Interviewer: The target is nucleoside diphosphate kinase from core chlorophytes: MLASRQTQASAFTCNPVARRAAVRPALGMRPRARPTAAVSVRAEISYIMVKPDGVQRGLVGDIISRFERKGYKLTGLKLYQTPREVAEEHYKDLSAKPFYKDLVNYILSGPVVCMVWEGKGVVATARKMIGATNPLASEPGTIRGDFAIEVGRNVIHGSDSPENGEREAALWFKDGLVAWDQTMTPWLKE

The starting binder is: MSDYDFSDAGSIEQAALLREHIDALERGDDEAAVRAARRVLRNMNYYLAKFALSVAIYENEDPGPRAVLERGIRVLDRVAKEVARERRERRGQ

Backbone model:
Amino acid sequence: MLASRQTQASAFTCNPVARRAAVRPALGMRPRARPTAAVSVRAEISYIMVKPDGVQRGLVGDIISRFERKGYKLTGLKLYQTPREVAEEHYKDLSAKPFYKDLVNYILSGPVVCMVWEGKGVVATARKMIGATNPLASEPGTIRGDFAIEVGRNVIHGSDSPENGEREAALWFKDGLVAWDQTMTPWLKE
Amino acid sequence: MSDYDFSDAGSIEQAALLREHIDALERGDDEAAVRAARRVLRNMNYYLAKFALSVAIYENEDPGPRAVLERGIRVLDRVAKEVARERRERRGQ
Repeated sequence: MLASRQTQASAFTCNPVARRAAVRPALGMRPRARPTAAVSVRAEISYIMVKPDGVQRGLVGDIISRFERKGYKLTGLKLYQTPREVAEEHYKDLSAKPFYKDLVNYILSGPVVCMVWEGKGVVATARKMIGATNPLASEPGTIRGDFAIEVGRNVIHGSDSPENGEREAALWFKDGLVAWDQTMTPWLKE
Repeated sequence: MSDYDFSDAGSIEQAALLREHIDALERGDDEAAVRAARRVLRNMNYYLAKFALSVAIYENEDPGPRAVLERGIRVLDRVAKEVARERRERRGQ
């Protein structure tokens, strides 16, 4: 009856990275400060993780290359042995499910590669790149389809919403993300 | 019936190994089930295998398929202990 849902509390856990105050308009076409939006406008981020099986199979480099070729900006990257409390918090909405313990033990069983990618529509696009919401229907050219991982929900994770992108990035990168300017950004975006 | 959803395995090959294990149990071939469990343990993360079987159990409401999957986990756990003992004897002897 009750399906596993990613129903989050309305309170969005803030990213510890402060909103950027820098305003860059030589032309006045870019908003400098947005008085009507006291909250700064931020580029969308997604948390992407290569799970232990994906690390063992040597998929990390290809996955990084695919996001870079799409023009997304890398703002976090680490090889990480997951602490139990982080895995438990990440999967907390599944904590009542009978498979929860096995899932947490899997994530703890070996190092993962944690990543945060930034860019327009990155959450939805990353999930398309990973291989759709239905792993059995993954198409060639996707990560899941290209590596014969069409059944492999548990090779790679991507955030399912922009809200979860922020929450997961903060959870997995407690020391924060790297702020930097990608000089090719105007050439890749509208 | 071999339409169990092992999509939580890490690859097509790993899902096929889990299917071999469960299919052997369904037909009552215990020796084949043990051989298949050994192949699972050589070719995929043990905890990933258990997770994938656990999700399949959760997704199956029918008692028959559920019981076979539960037995599949028990056989996998038993074989894992056996394999670990064999590795210790090979190294420590």

Designer: All structures and binding outcomes here are computed predictions, not measurements.

Interviewer: The binder's Tyr47 rests against the target's Asn105, Tyr106 and Ser109. Could Tyr47Pro weaken the interaction?

Designer: Unlikely; it is predicted to strengthen it, and this becomes the incumbent. Pro47 keeps Tyr106 and Ser109, while binder Lys50 gains a salt bridge to target Asp102. Proline may suit this spot by stiffening the start of the third helix.

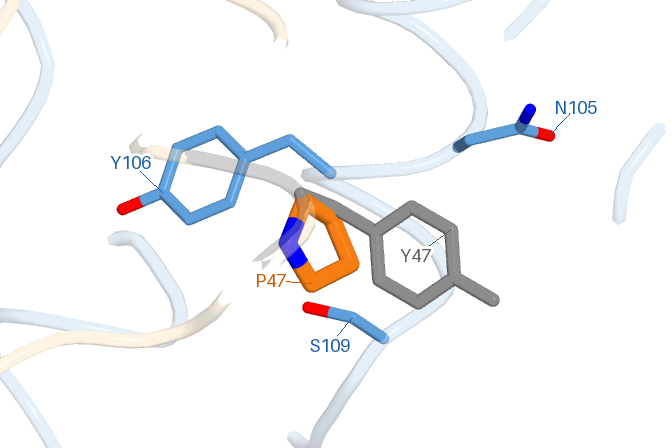
Tyr47Pro beside target Asn105, Tyr106 and Ser109, with the old side chain gray, the new one orange and target residues blue. Throughout, dashed lines are the polar contacts of just the one model drawn; the text follows the consensus of the predictions, so the two can differ.

Interviewer: Binder Tyr58 hydrogen-bonds to target Lys97 and lies against Pro98 and Phe99. What's the effect of Tyr58Val?

Designer: Negative, and predicted to be strongly so. No reliable pose emerges. Valine probably lacks the reach for that loop, and it has no hydroxyl.

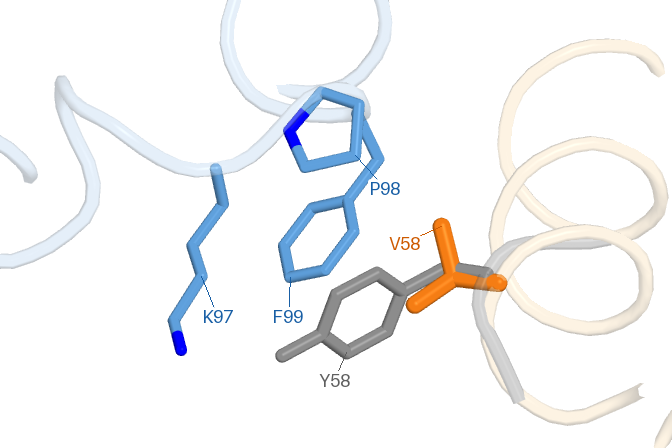
Tyr58Val laid onto the earlier pose, with target Lys97, Pro98 and Phe99.

Interviewer: Binder Ala52 has no lasting target contact. Which way does Ala52Ile shift affinity?

Designer: Upward, by prediction, so it is carried forward. Ile52 only grazes target Asn154, but binder Phe51 now meets target Tyr106. The added bulk may help seat that neighboring ring.

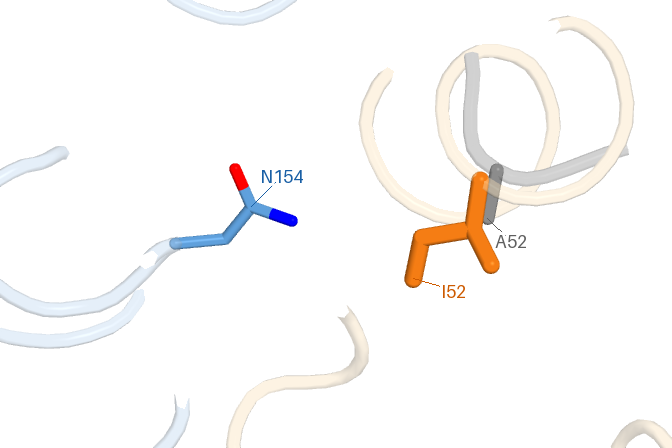
Ala52Ile near target Asn154.

Interviewer: Binder Leu48 sits against target Asp53, Tyr106 and Asn154. After Leu48Val, is binding more or less avid?

Designer: Far less avid, the model suggests. Val48 loses Asn154, the binder shifts, and its Asp8 loses a salt bridge to target Arg153. Valine seems too short to span this site.

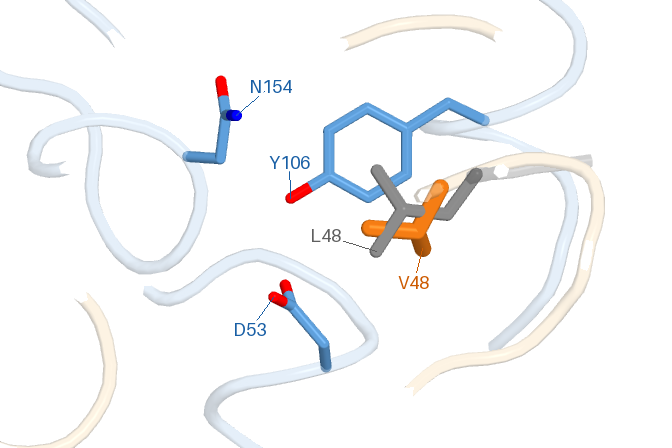
Leu48Val with target Asp53, Tyr106 and Asn154.

Interviewer: Binder Gly10, in a loop, makes a backbone hydrogen bond to target Arg57. Does Gly10Ala tend to improve or spoil binding?

Designer: It is expected to spoil it badly. Ala10 merely brushes target Gly152, the pose moves, and both the Arg57 bond and binder Gln14's bond to target Asp53 disappear. The loop may need glycine's flexibility.

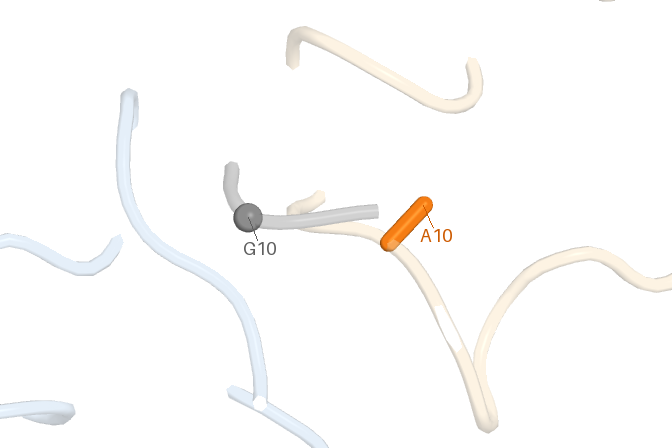
Gly10Ala, with the old binder laid onto the new pose and no target residue close enough to draw.

Interviewer: Binder Tyr58 engages target Lys97, Pro98 and Phe99, while Glu59 has no steady partner. With Tyr58Leu and Glu59Trp, does the binder hold on as well?

Designer: No, it is predicted to hold far less well, with no dependable pose. Losing tyrosine is a plausible cause, though tryptophan's share cannot be separated.

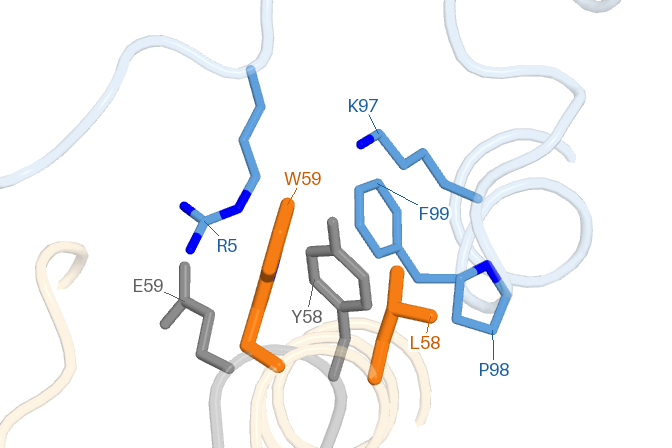
Tyr58Leu and Glu59Trp laid onto the earlier pose, with target Arg5, Lys97, Pro98 and Phe99.

Interviewer: Binder Asn45 hydrogen-bonds to target Ser109. Could Asn45Tyr weaken the interaction?

Designer: Yes, the predicted weakening is large. Tyr45 still bonds to Ser109 and also reaches target Pro52, Asp53, Gln56 and Tyr106, but binder Gln14 loses Asp53. The ring may crowd that bond; a wider footprint is not necessarily a better fit.

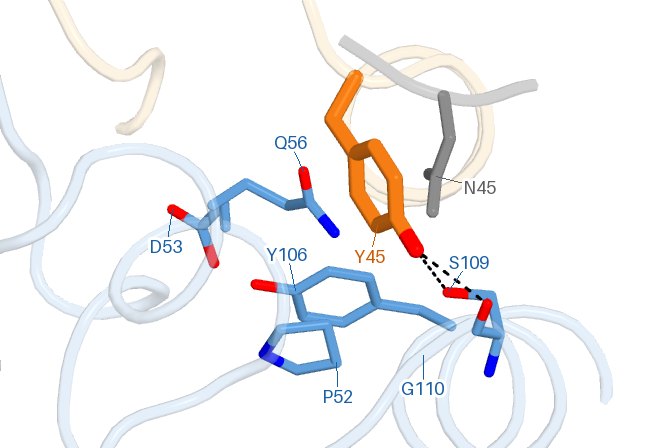
Asn45Tyr among target Pro52, Asp53, Gln56, Tyr106 and Ser109.

Interviewer: Back to binder Glu59, which holds nothing steadily. What does Glu59Asp do?

Designer: Neutral, in the prediction, so the incumbent stays. Asp59 finds no steady partner either, and shortening a free side chain while keeping its charge probably matters little.

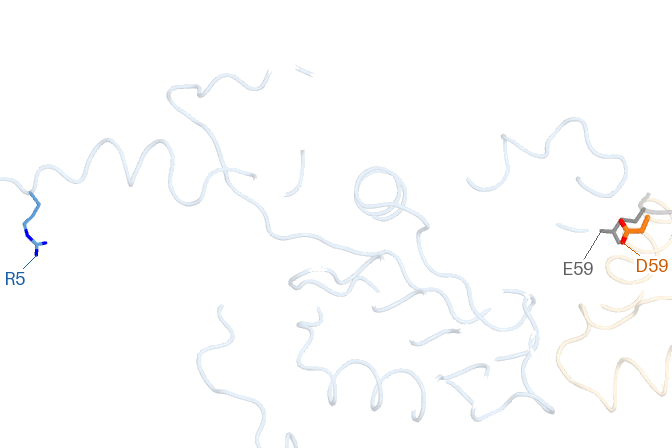
Glu59Asp near target Arg5.

Interviewer: Binder Leu48 touches target Asp53, Tyr106 and Asn154; Phe51 nestles among Phe99, Asp102, Leu103, Tyr106 and Asn154. Predict the direction for Leu48Ile with Phe51Tyr.

Designer: Downward; predicted affinity drops sharply. Tyr51 keeps the same neighbors, but Ile48 loses Asn154. Isoleucine's branching may fit poorly, or the hydroxyl may be costly to bury; this round cannot say which.

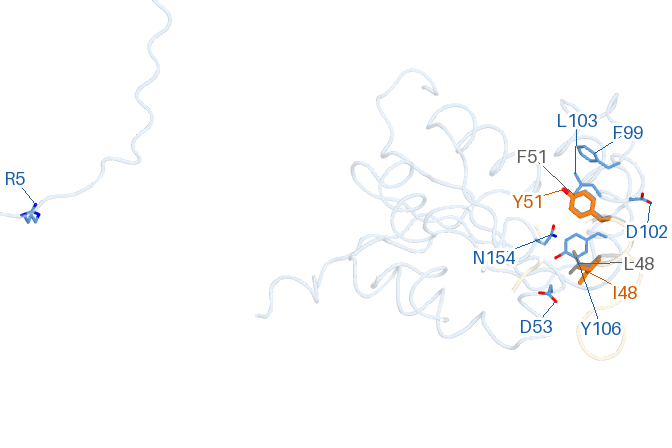
Leu48Ile and Phe51Tyr with target Asp53, Phe99, Asp102, Leu103, Tyr106 and Asn154.

Interviewer: Binder Ile22, in the first helix, and Pro65, in the fourth, have no stable target contacts. After Ile22Gln and Pro65Val, is binding more or less avid?

Designer: More avid, by prediction, and both join the incumbent. Neither new residue settles against the target. The pose shifts and binder Pro47 leaves target Tyr106, so the contacts don't explain the gain, and neither mutation can take the credit alone.

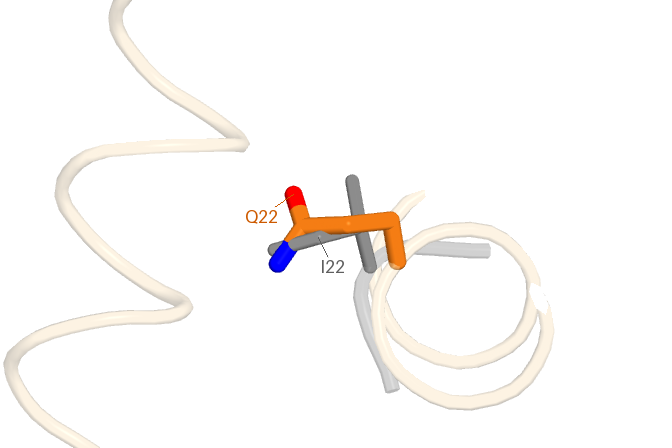
Ile22Gln, with no target residue close enough to draw.

Interviewer: Binder Tyr58 still bonds to target Lys97 and covers Pro98 and Phe99. Does Tyr58Met improve or spoil binding?

Designer: It is predicted to spoil it severely. Met58 retains Pro98 and Phe99 but loses Lys97, and the binder moves. Hydrophobic contact alone seems a poor substitute for a ring bearing a hydroxyl.

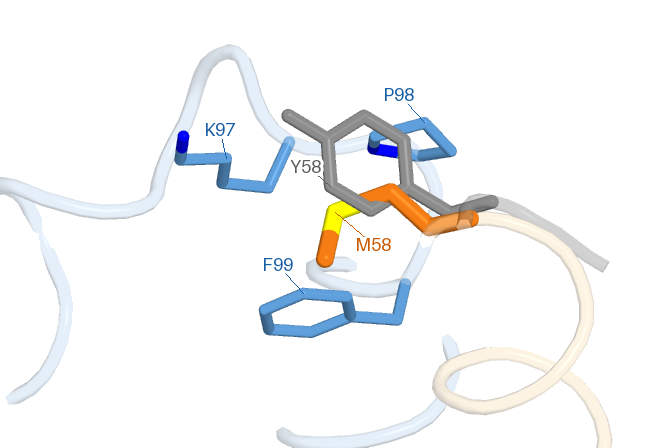
Tyr58Met with target Lys97, Pro98 and Phe99.

Interviewer: Binder Glu13 has no steady contact, and Phe51 fills the site between target Phe99, Asp102, Leu103, Tyr106 and Asn154. Does the Glu13Asp, Phe51Leu variant hold on as well?

Designer: No, less well in the model. Asp13 remains unpaired, Leu51 loses Asn154, and the shifted binder gives up its Lys50 salt bridge despite new contacts elsewhere. Leucine may underfill the site, though Asp13 could contribute.

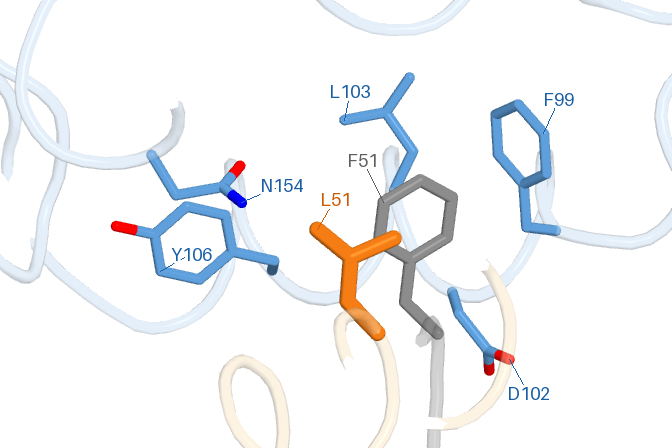
Phe51Leu with target Phe99, Asp102, Leu103, Tyr106 and Asn154.

Interviewer: Binder Leu48 and Phe51 both touch target Tyr106 and Asn154. Could Leu48Ile with Phe51Met weaken the interaction?

Designer: Yes, it is expected to weaken greatly. The pose changes, neither residue reaches Asn154, and Met51 also loses target Phe99. Together they probably fill this patch less snugly.

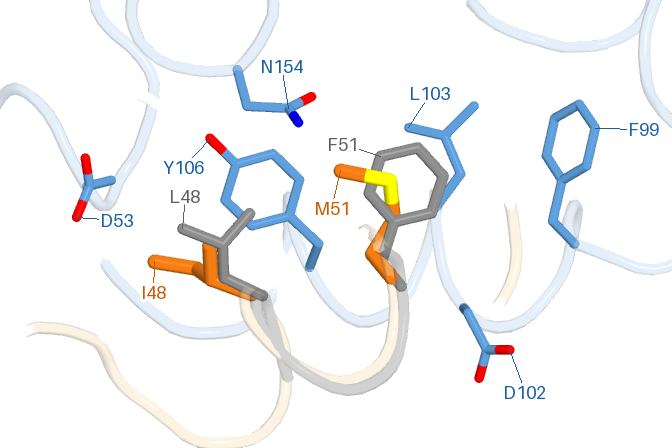
Leu48Ile and Phe51Met with target Asp53, Phe99, Asp102, Leu103, Tyr106 and Asn154.

Interviewer: Binder Pro47 now rests on target Ser109, and Phe51 sits between Phe99 and Tyr106. A verdict on Pro47Ile with Phe51Leu?

Designer: Negative, with a large predicted loss. In a shifted pose, Ile47 trades Ser109 for Asn105 and Tyr106, Leu51 loses Phe99 and Asn154, and the Lys50 salt bridge breaks. Both mutations may unseat the helix.

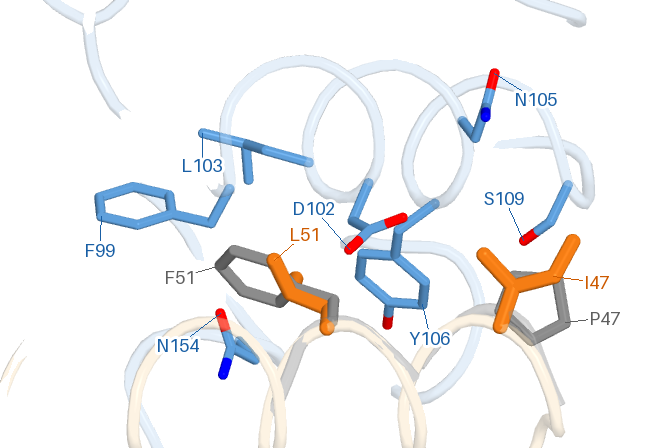
Pro47Ile and Phe51Leu with target Phe99, Asp102, Asn105, Tyr106, Ser109 and Asn154.

Interviewer: Binder Leu48 spans target Asp53, Tyr106 and Asn154, and Lys50 pairs with Asp102. Where do Leu48Val and Lys50Arg send affinity?

Designer: Downward, the model indicates. Arg50 keeps the salt bridge, but Val48 loses Asp53, and hydrogen bonds from binder Gln14 and Asn45 vanish as the pose moves. Valine is the likelier cause, given its earlier showing alone.

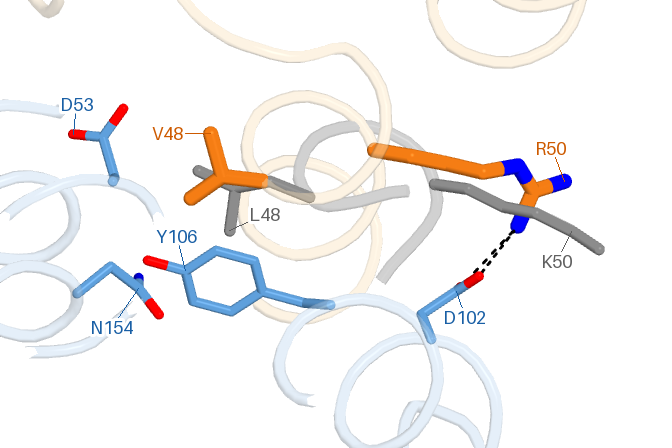
Leu48Val and Lys50Arg with target Asp53, Asp102, Tyr106 and Asn154.

Interviewer: Take binder Pro47 alone, against target Ser109. After Pro47Arg, is binding more or less avid?

Designer: Much less avid by prediction, with no trustworthy pose. A long, charged side chain may be hard to accommodate where compact proline fits.

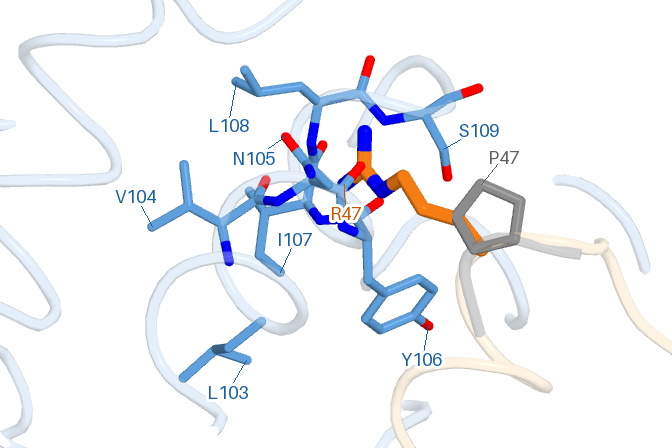
Pro47Arg laid onto the earlier pose, with the target stretch from Leu103 to Ser109.

Interviewer: Binder Phe51 lies among target Phe99, Asp102, Leu103, Tyr106 and Asn154. Does Phe51Gly improve or spoil binding?

Designer: It is predicted to spoil it drastically, and no convincing pose remains. Glycine presumably leaves a cavity and loosens the helix.

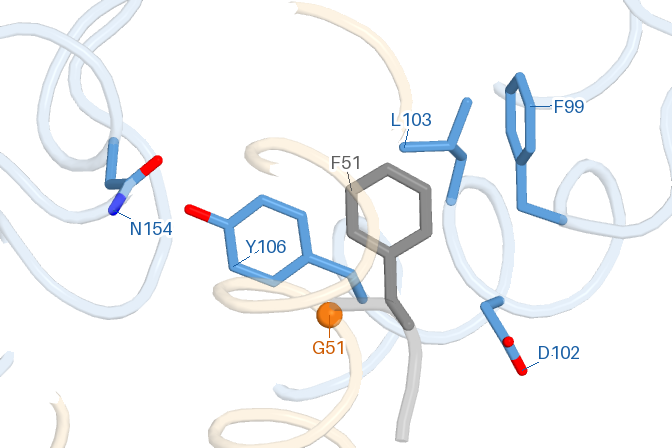
Phe51Gly with target Phe99, Asp102, Leu103, Tyr106 and Asn154.

Interviewer: Binder Asp8 now has no steady contact, while Ser54 hydrogen-bonds to target Asp102. With Asp8Leu and Ser54Tyr, does the binder hold on as well?

Designer: No, its predicted hold is far weaker. Leu8 skims target Arg153 and Asn154; Tyr54 lies against Pro98, Phe99 and Asp102 without the hydrogen bond. The binder shifts, and its Gln14 and Leu48 lose target Asp53. Tyrosine may be too bulky, but its effect is not isolated.

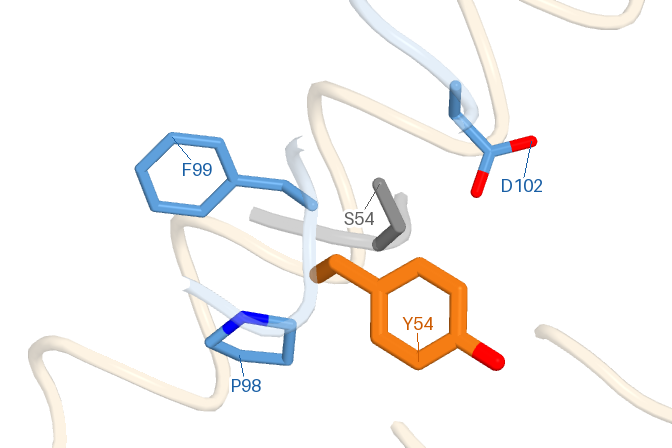
Ser54Tyr with target Pro98, Phe99 and Asp102.

Interviewer: Which design comes out best?

Designer: The one carrying Tyr47Pro, Ala52Ile, Ile22Gln and Pro65Val, predicted to bind far better than the start and with a confidently modelled interface: MSDYDFSDAGSIEQAALLREHQDALERGDDEAAVRAARRVLRNMNYPLAKFILSVAIYENEDPGVRAVLERGIRVLDRVAKEVARERRERRGQ

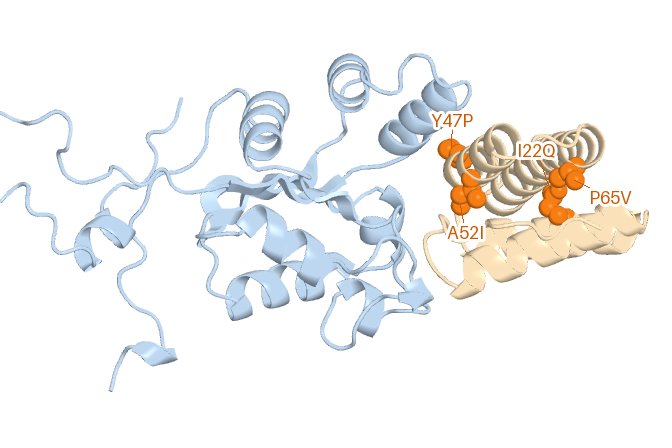
The final complex, with the target pale blue, the binder pale orange and side chains that differ from the start as orange spheres.

Interviewer: What does this target want from a binder?

Designer: The predictions favor a closely fitting third helix. On the binder, that means leucine at 48 against target Asp53, Tyr106 and Asn154, phenylalanine at 51 among Phe99, Leu103 and Tyr106, and tyrosine at 58 bonding to Lys97. Compact Pro47 rests on target Ser109 and Val55 on Phe99, with Ile52 apparently in support.

Around that core they favor polar partners: binder Lys50 and Ser54 for target Asp102, Gln14 for Asp53, and Asn45 for Ser109. They disfavor replacing Gly10 with alanine, beta-branched residues at 48, giving up the rings at 51 or 58, and large side chains at 45, 47 and possibly 54.